# Editing an antibody against a cyclic nucleotide-binding domain-containing protein

Target, a cyclic nucleotide-binding domain-containing protein from Hyphomicrobiales: MNAGAFNFAVLSRPEVPERSVAAGSVIFREGEPATEMFVVKSGTVAIRADNHLIAELKENEIFGEMALIDKTSRSATATAETDVTLIPVSEKQFLFLVSETPFFALSVMRVLVHRLRLLNRIG

Starting antibody (VH and VL, each numbered sequentially): VH: EVQLVQSGAEVKKPGASVKVSCKASGYTSYYQVIYWVRQAPGQGLEWIGEIVPIFRYRNFNEKFKSRATLTVDTSTSTAYLELSSLRSEDTAVYYCARGLGSSYWGQGTLVTVSS VL: DIQMTQSPSSLSASVGDRVTITCKASQNVGNYLAWFQQKPGKAPKGLIRSANKPQSGVPSRFSGSGSGTDFTLTISSLQPEDFATYYCQQYSGSTWTFGQGTKVEIK

Predicted complex (target, then binder):
């Protein structure tokens, strides 16, 4: 194992879990406990709150980020619109990437700002 | 154990493009942060840019942003740097590296740009 | 861009000497500072990350210190294999930058 607080070889292991979800299946429901966020590797994910479509997320987009920010329950329901492949990302894995390239954190913040603007009735 | 093997030396004319490959052997899982550095003859190190493949996050030195493309083919564990509109001052050894302060560097690829 | 200035640009020292190389950033980079060693004809090798955290396999004679704008690489007892050029690098900002390098020669 490499020295340091987090061994990046763990993130690099060949069995980094991918999660396959069939079209029509729920990935998580509003109100459920949150333990991880996801990156869409392939397919389309629909995000709904109070039965309103908030976003459709495609390859390389992220969702479920509340698990990393405030560790509250899911704020929306995520559903696979097509067959979807997801890469789950834990808080530990995310913090490792930020430690390796801190400016990367801004890319995540831009996604959050975009989502906030979409949820805001003004904009 | 983990090795980064880069493509061979290239000789190019001004205005051409070059595509340098960087293949991981051993573990295929070293795609978390990949970055590229070059070194002109007798000069120091210059950072070109980085990619976080899982997030498709790319960040470039502004000097190269309009001419550089970074990609990763996860099926072959290979990262690519493509640099277009080559000039004589682009003559350098190009290195790939994984992770920050990484002990995993490719062997370097000499790109020579001459008329 | 954040400019990284190394001192000295070169030095000569005897085996067993304590060698100190400094690196100054034009802006606060926190602890986002790495040190690299490069021998002639070879790829760079990472020595230190996060200002003071040695990479795996790095001899204990190499240590890093500092934060913010002022950083130091120390070789506590110089060995013949330490003949090389040393670079600092900041990775806090949008563009990562290297110092100009410090060439260490053995007397």
């Amino acid at each position: 194992m490499n020295a340091g607080a987090f061994n990046f070889a763990v993130l690099s292991r060949p069995e980094v879990p991918e999660r396959s979800v069939a079209a029509g299946s729920v990935i998580f429901r509003e109100g459920e406990p949150a333990t991880e966020m996801f990156v869409v590797k392939s397919g389309t994910v629909a995000i709904r709150a109070d039965n309103h479509l908030i976003a459709e997320l495609k390859e390389n987009e992220i969702f479920g980020e509340m698990a990393l920010i405030d560790k509250t329950s899911r704020s929306a329901t995520a559903t696979a619109e097509t067959d979807v492949t997801l890469i789950p990302v834990s808080e530990k894995q995310f913090l490792f990437l930020v430690s390796e390239t801190p400016f990367f954190a801004l890319s995540v913040m831009r996604v959050l700002v975009h989502r906030l603007r979409l949820l805001n009735r003004i904009g | 154990e983990v090795q980064l093997v880069q493509s061979g030396a290239e000789v190019k004319k001004p205005g051409a493009s070059v595509k340098v490959s960087c293949k991981a052997s051993g573990y295929t899982s070293y795609y978390q942060v990949i970055y590229w550095v070059r070194q002109a003859p007798g000069q120091g190190l210059e950072w070109i840019g980085e990619i976080v493949p899982i997030f498709r996050y790319r960040n470039f030195n502004e000097k190269f942003k309009s001419r550089a493309t970074l990609t990763v083919d996860t099926s072959t564990s290979t990262a690519y740097l493509e640099l277009s509109s080559l000039r004589s001052e682009d003559t350098a050894v190009y290195y790939c590296a994984r992770g920050l302060g990484s002990s995993y560097w490719g062997q370097g690829t000499l790109v020579t740009v001459s008329s | 861009d954040i400019q990284m200035t190394q001192s000295p640009s070169s030095l000569s020292a005897s085996v067993g000497d304590r060698v100190t190389i400094t690196c100054k950033a034009s802006q606060n980079v926190g602890n986002y500072l790495a040190w690299f060693q490069q021998k002639p004809g070879k790829a760079p090798k990472g020595l230190i990350r996060s200002a003071n955290k040695p990479q795996s396999g790095v001899p204990s004679r190499f240590s890093g210190s500092g934060s913010g704008t002022d950083f130091t690489l120390t070789i506590s007892s110089l060995q013949p294999e330490d003949f090389a050029t040393y670079y600092c690098q900041q990775y806090s900002g949008s563009t990562w930058t290297f110092g100009q390098g410090t060439k260490v020669e053995i007397k």

All structures and outcomes here are computed predictions, not measurements.

## 1. CDR-H1

VH Ser29 rests against target Ser12. What follows from changing serine 29 to glutamine?

Prediction: The variant scores level with the starting design, which remains the running best. The pose shifts and the glutamine finds no lasting partner, suggesting that this contact matters little.

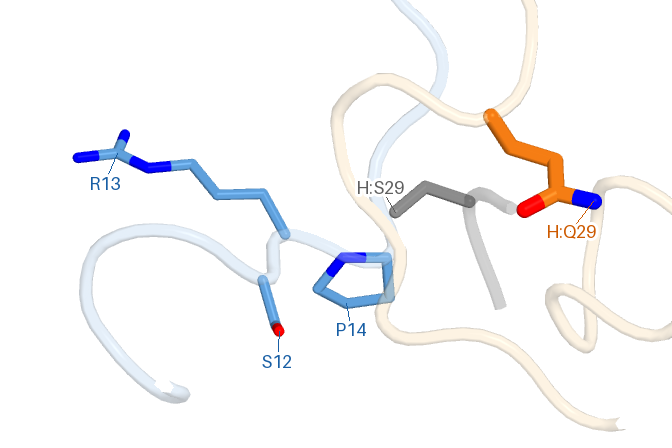
VH serine 29 to glutamine near target Ser12, Arg13 and Pro14, with the old side chain gray, the new one orange and target residues blue. Dashes in these pictures mark polar contacts in a single prediction; only those that persist from model to model count as bonds in the text.

## 2. CDR-H2

VH Ile54 touches target Val39 and Ile87, while VH Phe55 fills a hydrophobic patch including target Met37, Ile62 and Phe104. VH Arg56 forms a salt bridge with target Glu59, and VH Tyr57 meets target Phe104 and Ser107. How do isoleucine 54 to tryptophan, phenylalanine 55 to threonine, arginine 56 to tyrosine and tyrosine 57 to methionine fare?

Prediction: Far below the running best, with no reliable placement on the target. Losing two aromatic rings plausibly undermines the packing.

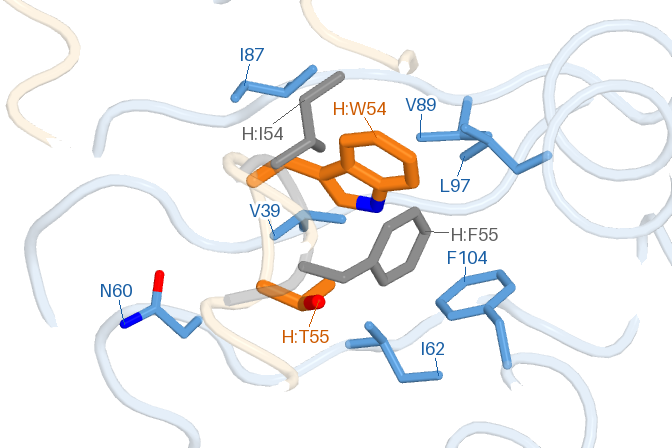
VH phenylalanine 55 to threonine and isoleucine 54 to tryptophan, overlaid on the earlier pose near target Val39, Ile62 and Ile87.

## 3. Both chains

VH Ser29 touches target Ser12, VH Arg56 binds target Glu59 and Asn60, VL Tyr32 lies against target Pro102, and VL Pro54 has no regular partner. What about VH serine 29 to glycine and arginine 56 to methionine, with VL tyrosine 32 to arginine and proline 54 to serine?

Prediction: This scores far below the running best. Its pose is too uncertain to reveal which edit is responsible.

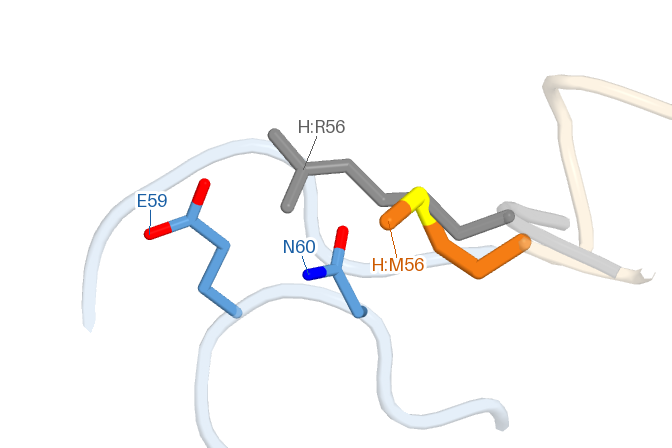
VH arginine 56 to methionine beside target Glu59 and Asn60.

## 4. CDR-H2

VH Tyr57 packs against helix residues Phe104 and Ser107 of the target. What does tyrosine 57 to lysine do?

Prediction: The variant scores far below the running best, and no dependable pose emerges. A flexible, charged chain probably cannot replace a ring against the target's phenylalanine.

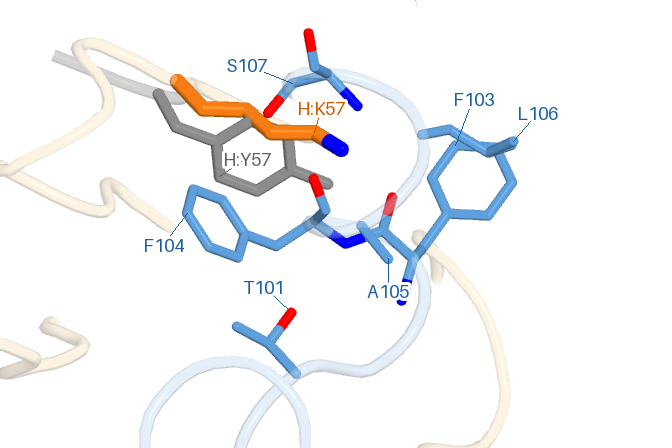
VH tyrosine 57 to lysine, overlaid on the earlier pose near target Phe104 and Ser107.

## 5. CDR-H2, CDR-H3 and CDR-L3

VH Ile54 touches target Val39 and Ile87, and VH Leu100 hydrogen-bonds through its backbone to target Glu100. VL Ser92 grazes target Pro102 and Phe103, and VL Ser94 meets that phenylalanine. How do VH isoleucine 54 to valine and leucine 100 to serine fare with VL serine 92 to leucine and serine 94 to glutamate?

Prediction: They score above the running best, and all carry forward. VL Leu92 now packs against target Pro102, a nonpolar pairing that may help, though no edit is isolated. The other positions keep their partners, except target Val39.

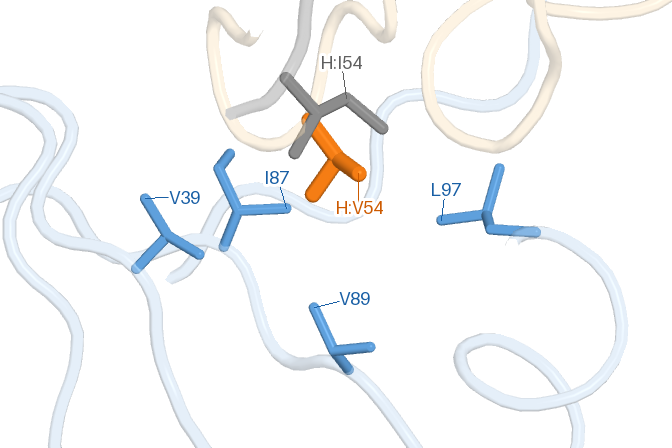
VH isoleucine 54 to valine near target Val39 and Ile87.

## 6. CDR-H1, CDR-H3 and CDR-L1

VH Tyr30 now hydrogen-bonds to target Glu18 and Lys41, and VH Tyr31 covers target Pro17, Ile87, Val89 and Gln93. VH Gly99 skims target Glu100, and VL Tyr32 touches target Pro102. What comes of VH tyrosine 30 to glycine, tyrosine 31 to tryptophan and glycine 99 to leucine, plus VL tyrosine 32 to phenylalanine?

Prediction: The result scores below the running best. The pose moves and VH Gly30 only brushes target Val16, so the lost tyrosine packing and hydrogen bonds are a likely cost.

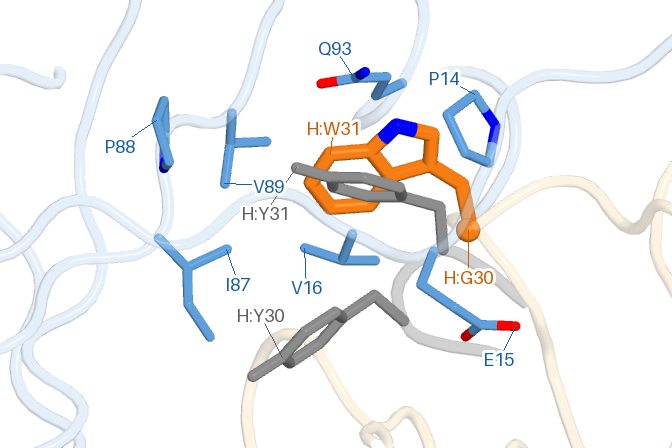
VH tyrosine 31 to tryptophan and tyrosine 30 to glycine near target Val16, Val89 and Gln93.

## 7. CDR-H1, CDR-L1 and CDR-L3

VH Thr28 has no stable contact, while VH Tyr31 spans target Pro17 and Val89. VL Tyr32 packs against target Pro102, which VL Tyr91 grazes. What about VH threonine 28 to serine and tyrosine 31 to threonine, with VL tyrosine 32 to glycine and tyrosine 91 to phenylalanine?

Prediction: The running best scores above this variant. VH Ser28 gains a hydrogen bond to the target Glu15 backbone, but VH Thr31 hardly reaches the target and VL Gly32 loses contact. Removing two rings probably outweighs the gain.

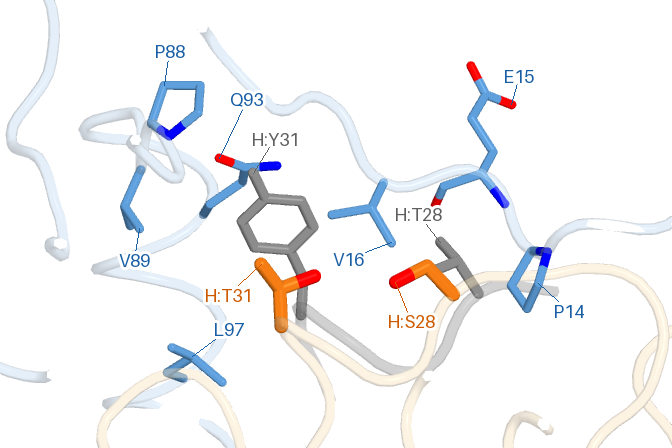
VH tyrosine 31 to threonine and threonine 28 to serine near target Glu15, Val89 and Gln93.

## 8. The VH loops

VH Tyr31 hydrogen-bonds to the target Pro88 backbone, VH Val52 and Tyr57 both touch target Phe104, and VH Ser100 meets target Glu100. How do tyrosine 31 to phenylalanine, valine 52 to threonine, tyrosine 57 to phenylalanine and serine 100 to glycine fare?

Prediction: Together they score below the running best. VH Phe31 lacks the hydrogen bond, VH Thr52 loses target Phe104, and VH Phe55 loses target Phe94. A polar threonine may suit this hydrophobic patch poorly.

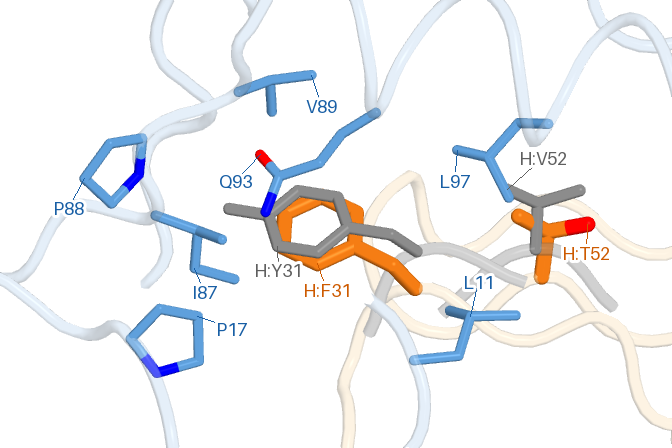
VH tyrosine 31 to phenylalanine and valine 52 to threonine near target Val89, Gln93 and Leu97.

## 9. The VH loops

VH Tyr30 and Tyr31 share target Pro17 and Ile87, VH Tyr57 meets target Phe104 and Ser107, and VH Ser100 contacts target Glu100. What follows from tyrosine 30 to serine, tyrosine 31 to tryptophan, tyrosine 57 to phenylalanine and serine 100 to isoleucine?

Prediction: This variant scores below the running best. VH Trp31 packs widely, but VH Ser30 has little contact, and the shifted pose takes VH Phe55 off target Met37 and Ile62. The tryptophan's bulk may displace the binder.

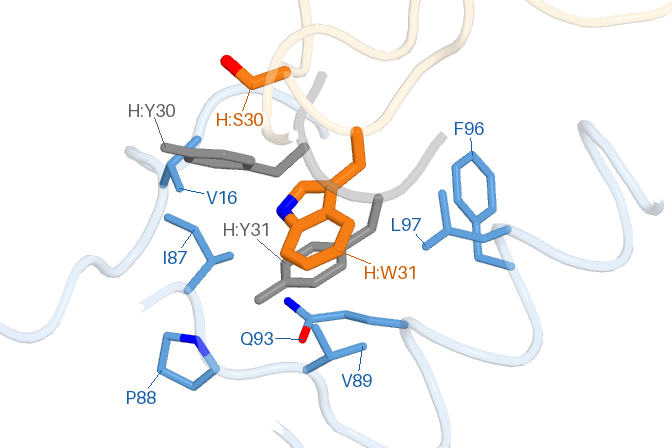
VH tyrosine 31 to tryptophan and tyrosine 30 to serine near target Val16, Ile87 and Phe96.

## 10. The VH loops

VH Tyr31 bonds to the target Pro88 backbone, VH Arg56 pairs with target Glu59, VH Tyr57 meets target Phe104, and VH Gly99 skims target Glu100. What about tyrosine 31 to phenylalanine, arginine 56 to serine, tyrosine 57 to phenylalanine and glycine 99 to serine?

Prediction: The combination scores above the running best and replaces it. VH Ser56 hydrogen-bonds to target Lys41 and Asn60, and VH Ser99 to target Glu100. Both phenylalanines also appear in variant 8, so the serines' new bonds are the likelier explanation, despite the lost salt bridge.

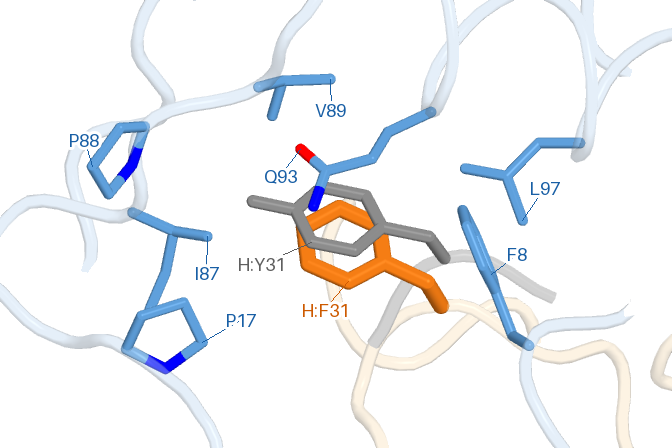
VH tyrosine 31 to phenylalanine near target Pro17, Val89 and Gln93.

## 11. CDR-H2, CDR-H3 and CDR-L3

VH Ser56 bonds to target Lys41 and Asn60, and the VH Gly101 backbone to target Glu100. VL Leu92 and Trp96 cover target Pro102 and Thr101, respectively. How do VH serine 56 to threonine and glycine 101 to serine fare with VL leucine 92 to tyrosine and tryptophan 96 to tyrosine?

Prediction: Far below the running best. VL Tyr96 bonds to target Thr101, but both VH positions lose their hydrogen bonds and VL Tyr92 loses contact. These losses probably add up.

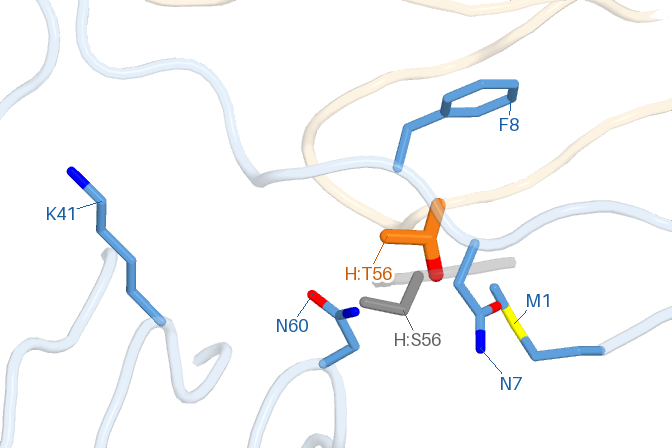
VH serine 56 to threonine beside target Lys41 and Asn60.

## 12. CDR-H1

VH Gln32 only brushes target Leu97. What does glutamine 32 to leucine do?

Prediction: It scores above the running best and is kept. The contact stays marginal and does not explain the gain, though a nonpolar side chain may suit this hydrophobic neighborhood.

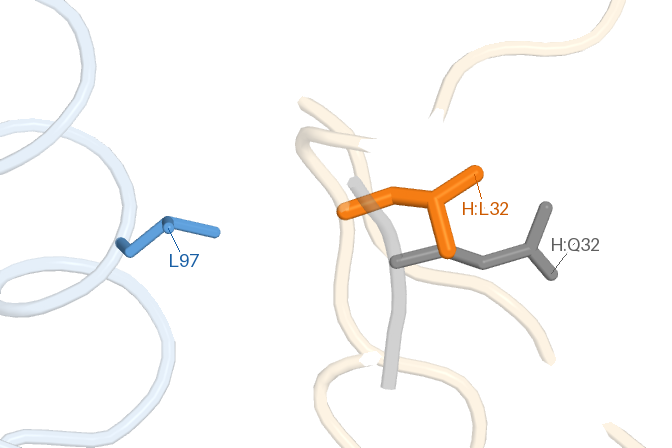
VH glutamine 32 to leucine beside target Leu97.

## 13. CDR-L3

VL Glu94 lies against target Phe103. What comes of glutamate 94 to tyrosine?

Prediction: The edit scores far below the running best. The tyrosine still meets target Phe103, while VH Val33 loses target Glu100. These contacts leave the size of the drop unexplained.

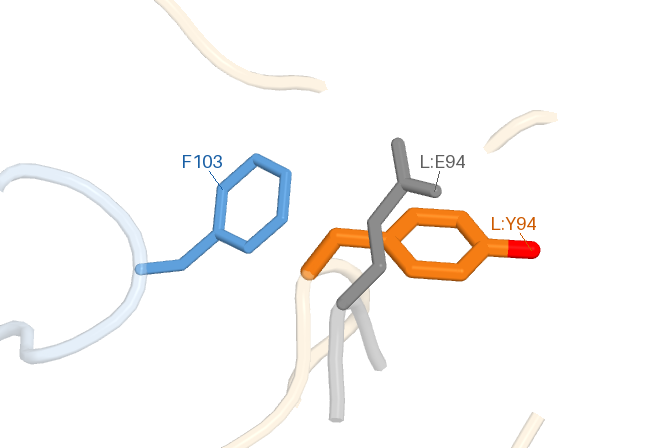
VL glutamate 94 to tyrosine beside target Phe103.

## 14. CDR-H2, CDR-H3 and CDR-L3

VH Phe55 fills the hydrophobic patch, VH Phe57 meets target Phe104, VH Gly101 skims target Phe96 and Glu100, and VL Trp96 covers target Thr101. What about VH phenylalanine 55 to alanine, phenylalanine 57 to isoleucine and glycine 101 to arginine, plus VL tryptophan 96 to threonine?

Prediction: This scores far below the running best, without a trustworthy pose. Removing three rings likely strips away too much packing.

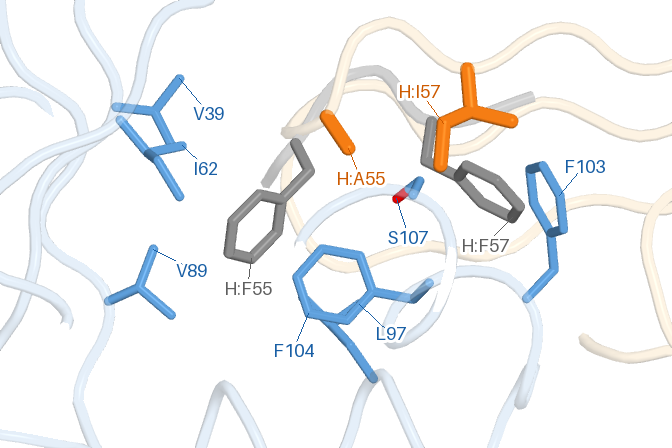
VH phenylalanine 55 to alanine and phenylalanine 57 to isoleucine near target Val39, Leu97 and Phe104.

## 15. CDR-H1, CDR-H2 and CDR-L3

VH Phe31 touches target Pro17, Val89 and Gln93, and VH Ser56 bonds to target Lys41 and Asn60. VL Tyr91 meets target Glu100, and VL Glu94 target Phe103. How do VH phenylalanine 31 to tryptophan and serine 56 to threonine fare with VL tyrosine 91 to phenylalanine and glutamate 94 to valine?

Prediction: The running best scores far above them. VH Thr56 keeps its bonds, but VH Trp31 leaves target Pro17 and VL Phe91 loosens its contact. Given variant 13, losing VL Glu94 may contribute.

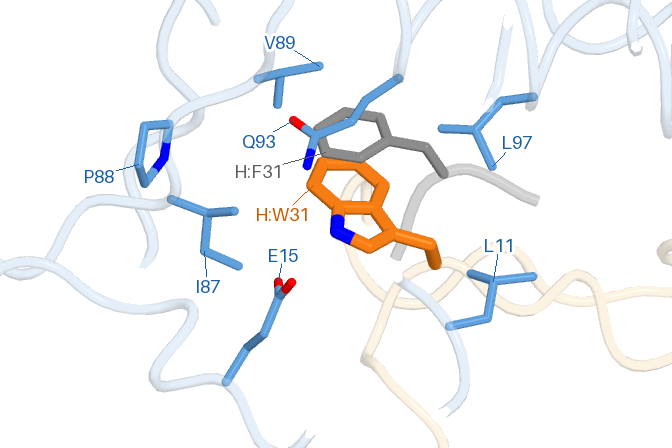
VH phenylalanine 31 to tryptophan near target Leu11, Val89 and Leu97.

## 16. CDR-H2

VH Phe55 contacts target Met37, Val39, Ile62, Val89, Phe94, Leu97 and Phe104. What follows from phenylalanine 55 to leucine?

Prediction: The variant scores far below the running best. Leucine retains only target Val39 and Phe104, suggesting that the patch needs the ring's size and shape as well as its hydrophobicity.

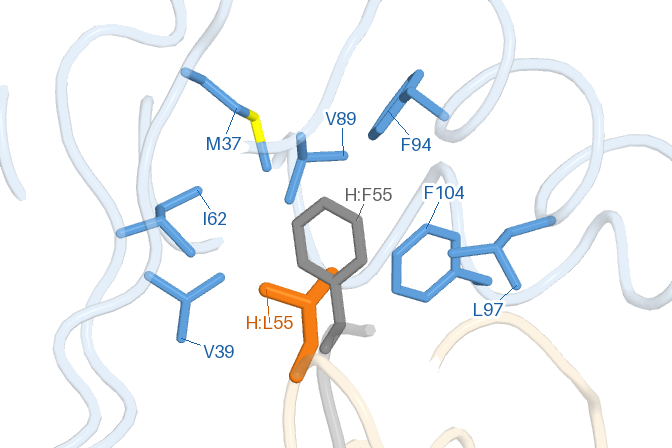
VH phenylalanine 55 to leucine among target Met37, Val39, Ile62 and Phe104.

## 17. CDR-H1, CDR-H2 and CDR-L3

VH Phe31 touches target Val89, VH Phe55 fills the patch, VH Ser56 bonds to target Lys41 and Asn60, and VL Gly93 grazes target Phe103. What about VH phenylalanine 31 to valine, phenylalanine 55 to valine and serine 56 to glutamate, with VL glycine 93 to proline?

Prediction: It scores far below the running best, and its placement is unresolved. Given variant 16, shrinking VH Phe55 could be cause enough.

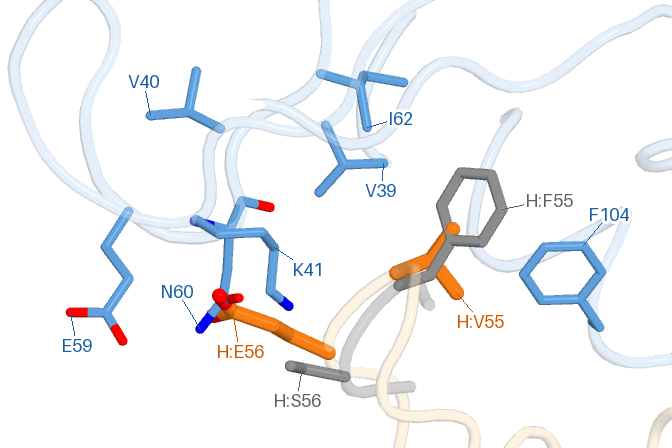
VH phenylalanine 55 to valine and serine 56 to glutamate, overlaid on the earlier pose near target Val39, Lys41 and Asn60.

## What the predictions favor

Variant 12, which carries the edits from variants 5 and 10, is the overall best. It scores far above the start, with moderate confidence in its modelled interface.

Final antibody: VH: EVQLVQSGAEVKKPGASVKVSCKASGYTSYFLVIYWVRQAPGQGLEWIGEIVPVFSFRNFNEKFKSRATLTVDTSTSTAYLELSSLRSEDTAVYYCARSSGSSYWGQGTLVTVSS VL: DIQMTQSPSSLSASVGDRVTITCKASQNVGNYLAWFQQKPGKAPKGLIRSANKPQSGVPSRFSGSGSGTDFTLTISSLQPEDFATYYCQQYLGETWTFGQGTKVEIK

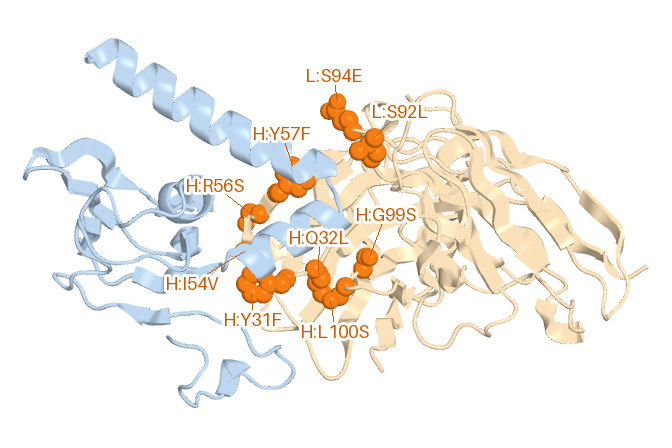
The final complex, with the target pale blue, the binder pale orange and side chains that differ from the start as orange spheres.

The predictions favor VH Phe55 in the hydrophobic patch between the target's strands and helices, an aromatic ring at VH 57 against target Phe104, and VH Tyr30 and Phe31 near target Pro17. Leucine is preferred to glutamine at VH 32.

Around this core, the best design uses serines at VH 56 and 99 to hydrogen-bond with target Lys41, Asn60 and Glu100, while VL Arg49 forms a salt bridge with that glutamate. VL Trp96 covers target Thr101, VL Tyr32 and Leu92 meet target Pro102, and VL Glu94 meets target Phe103, though support for these comes mostly from combined edits.

Edits to avoid are leucine at VH 55, lysine at VH 57 and tyrosine at VL 94, each costly alone. Other replacements of VH Phe55, small residues at VH 30 and tryptophan at VH 31 are also disfavored, on evidence from combinations only.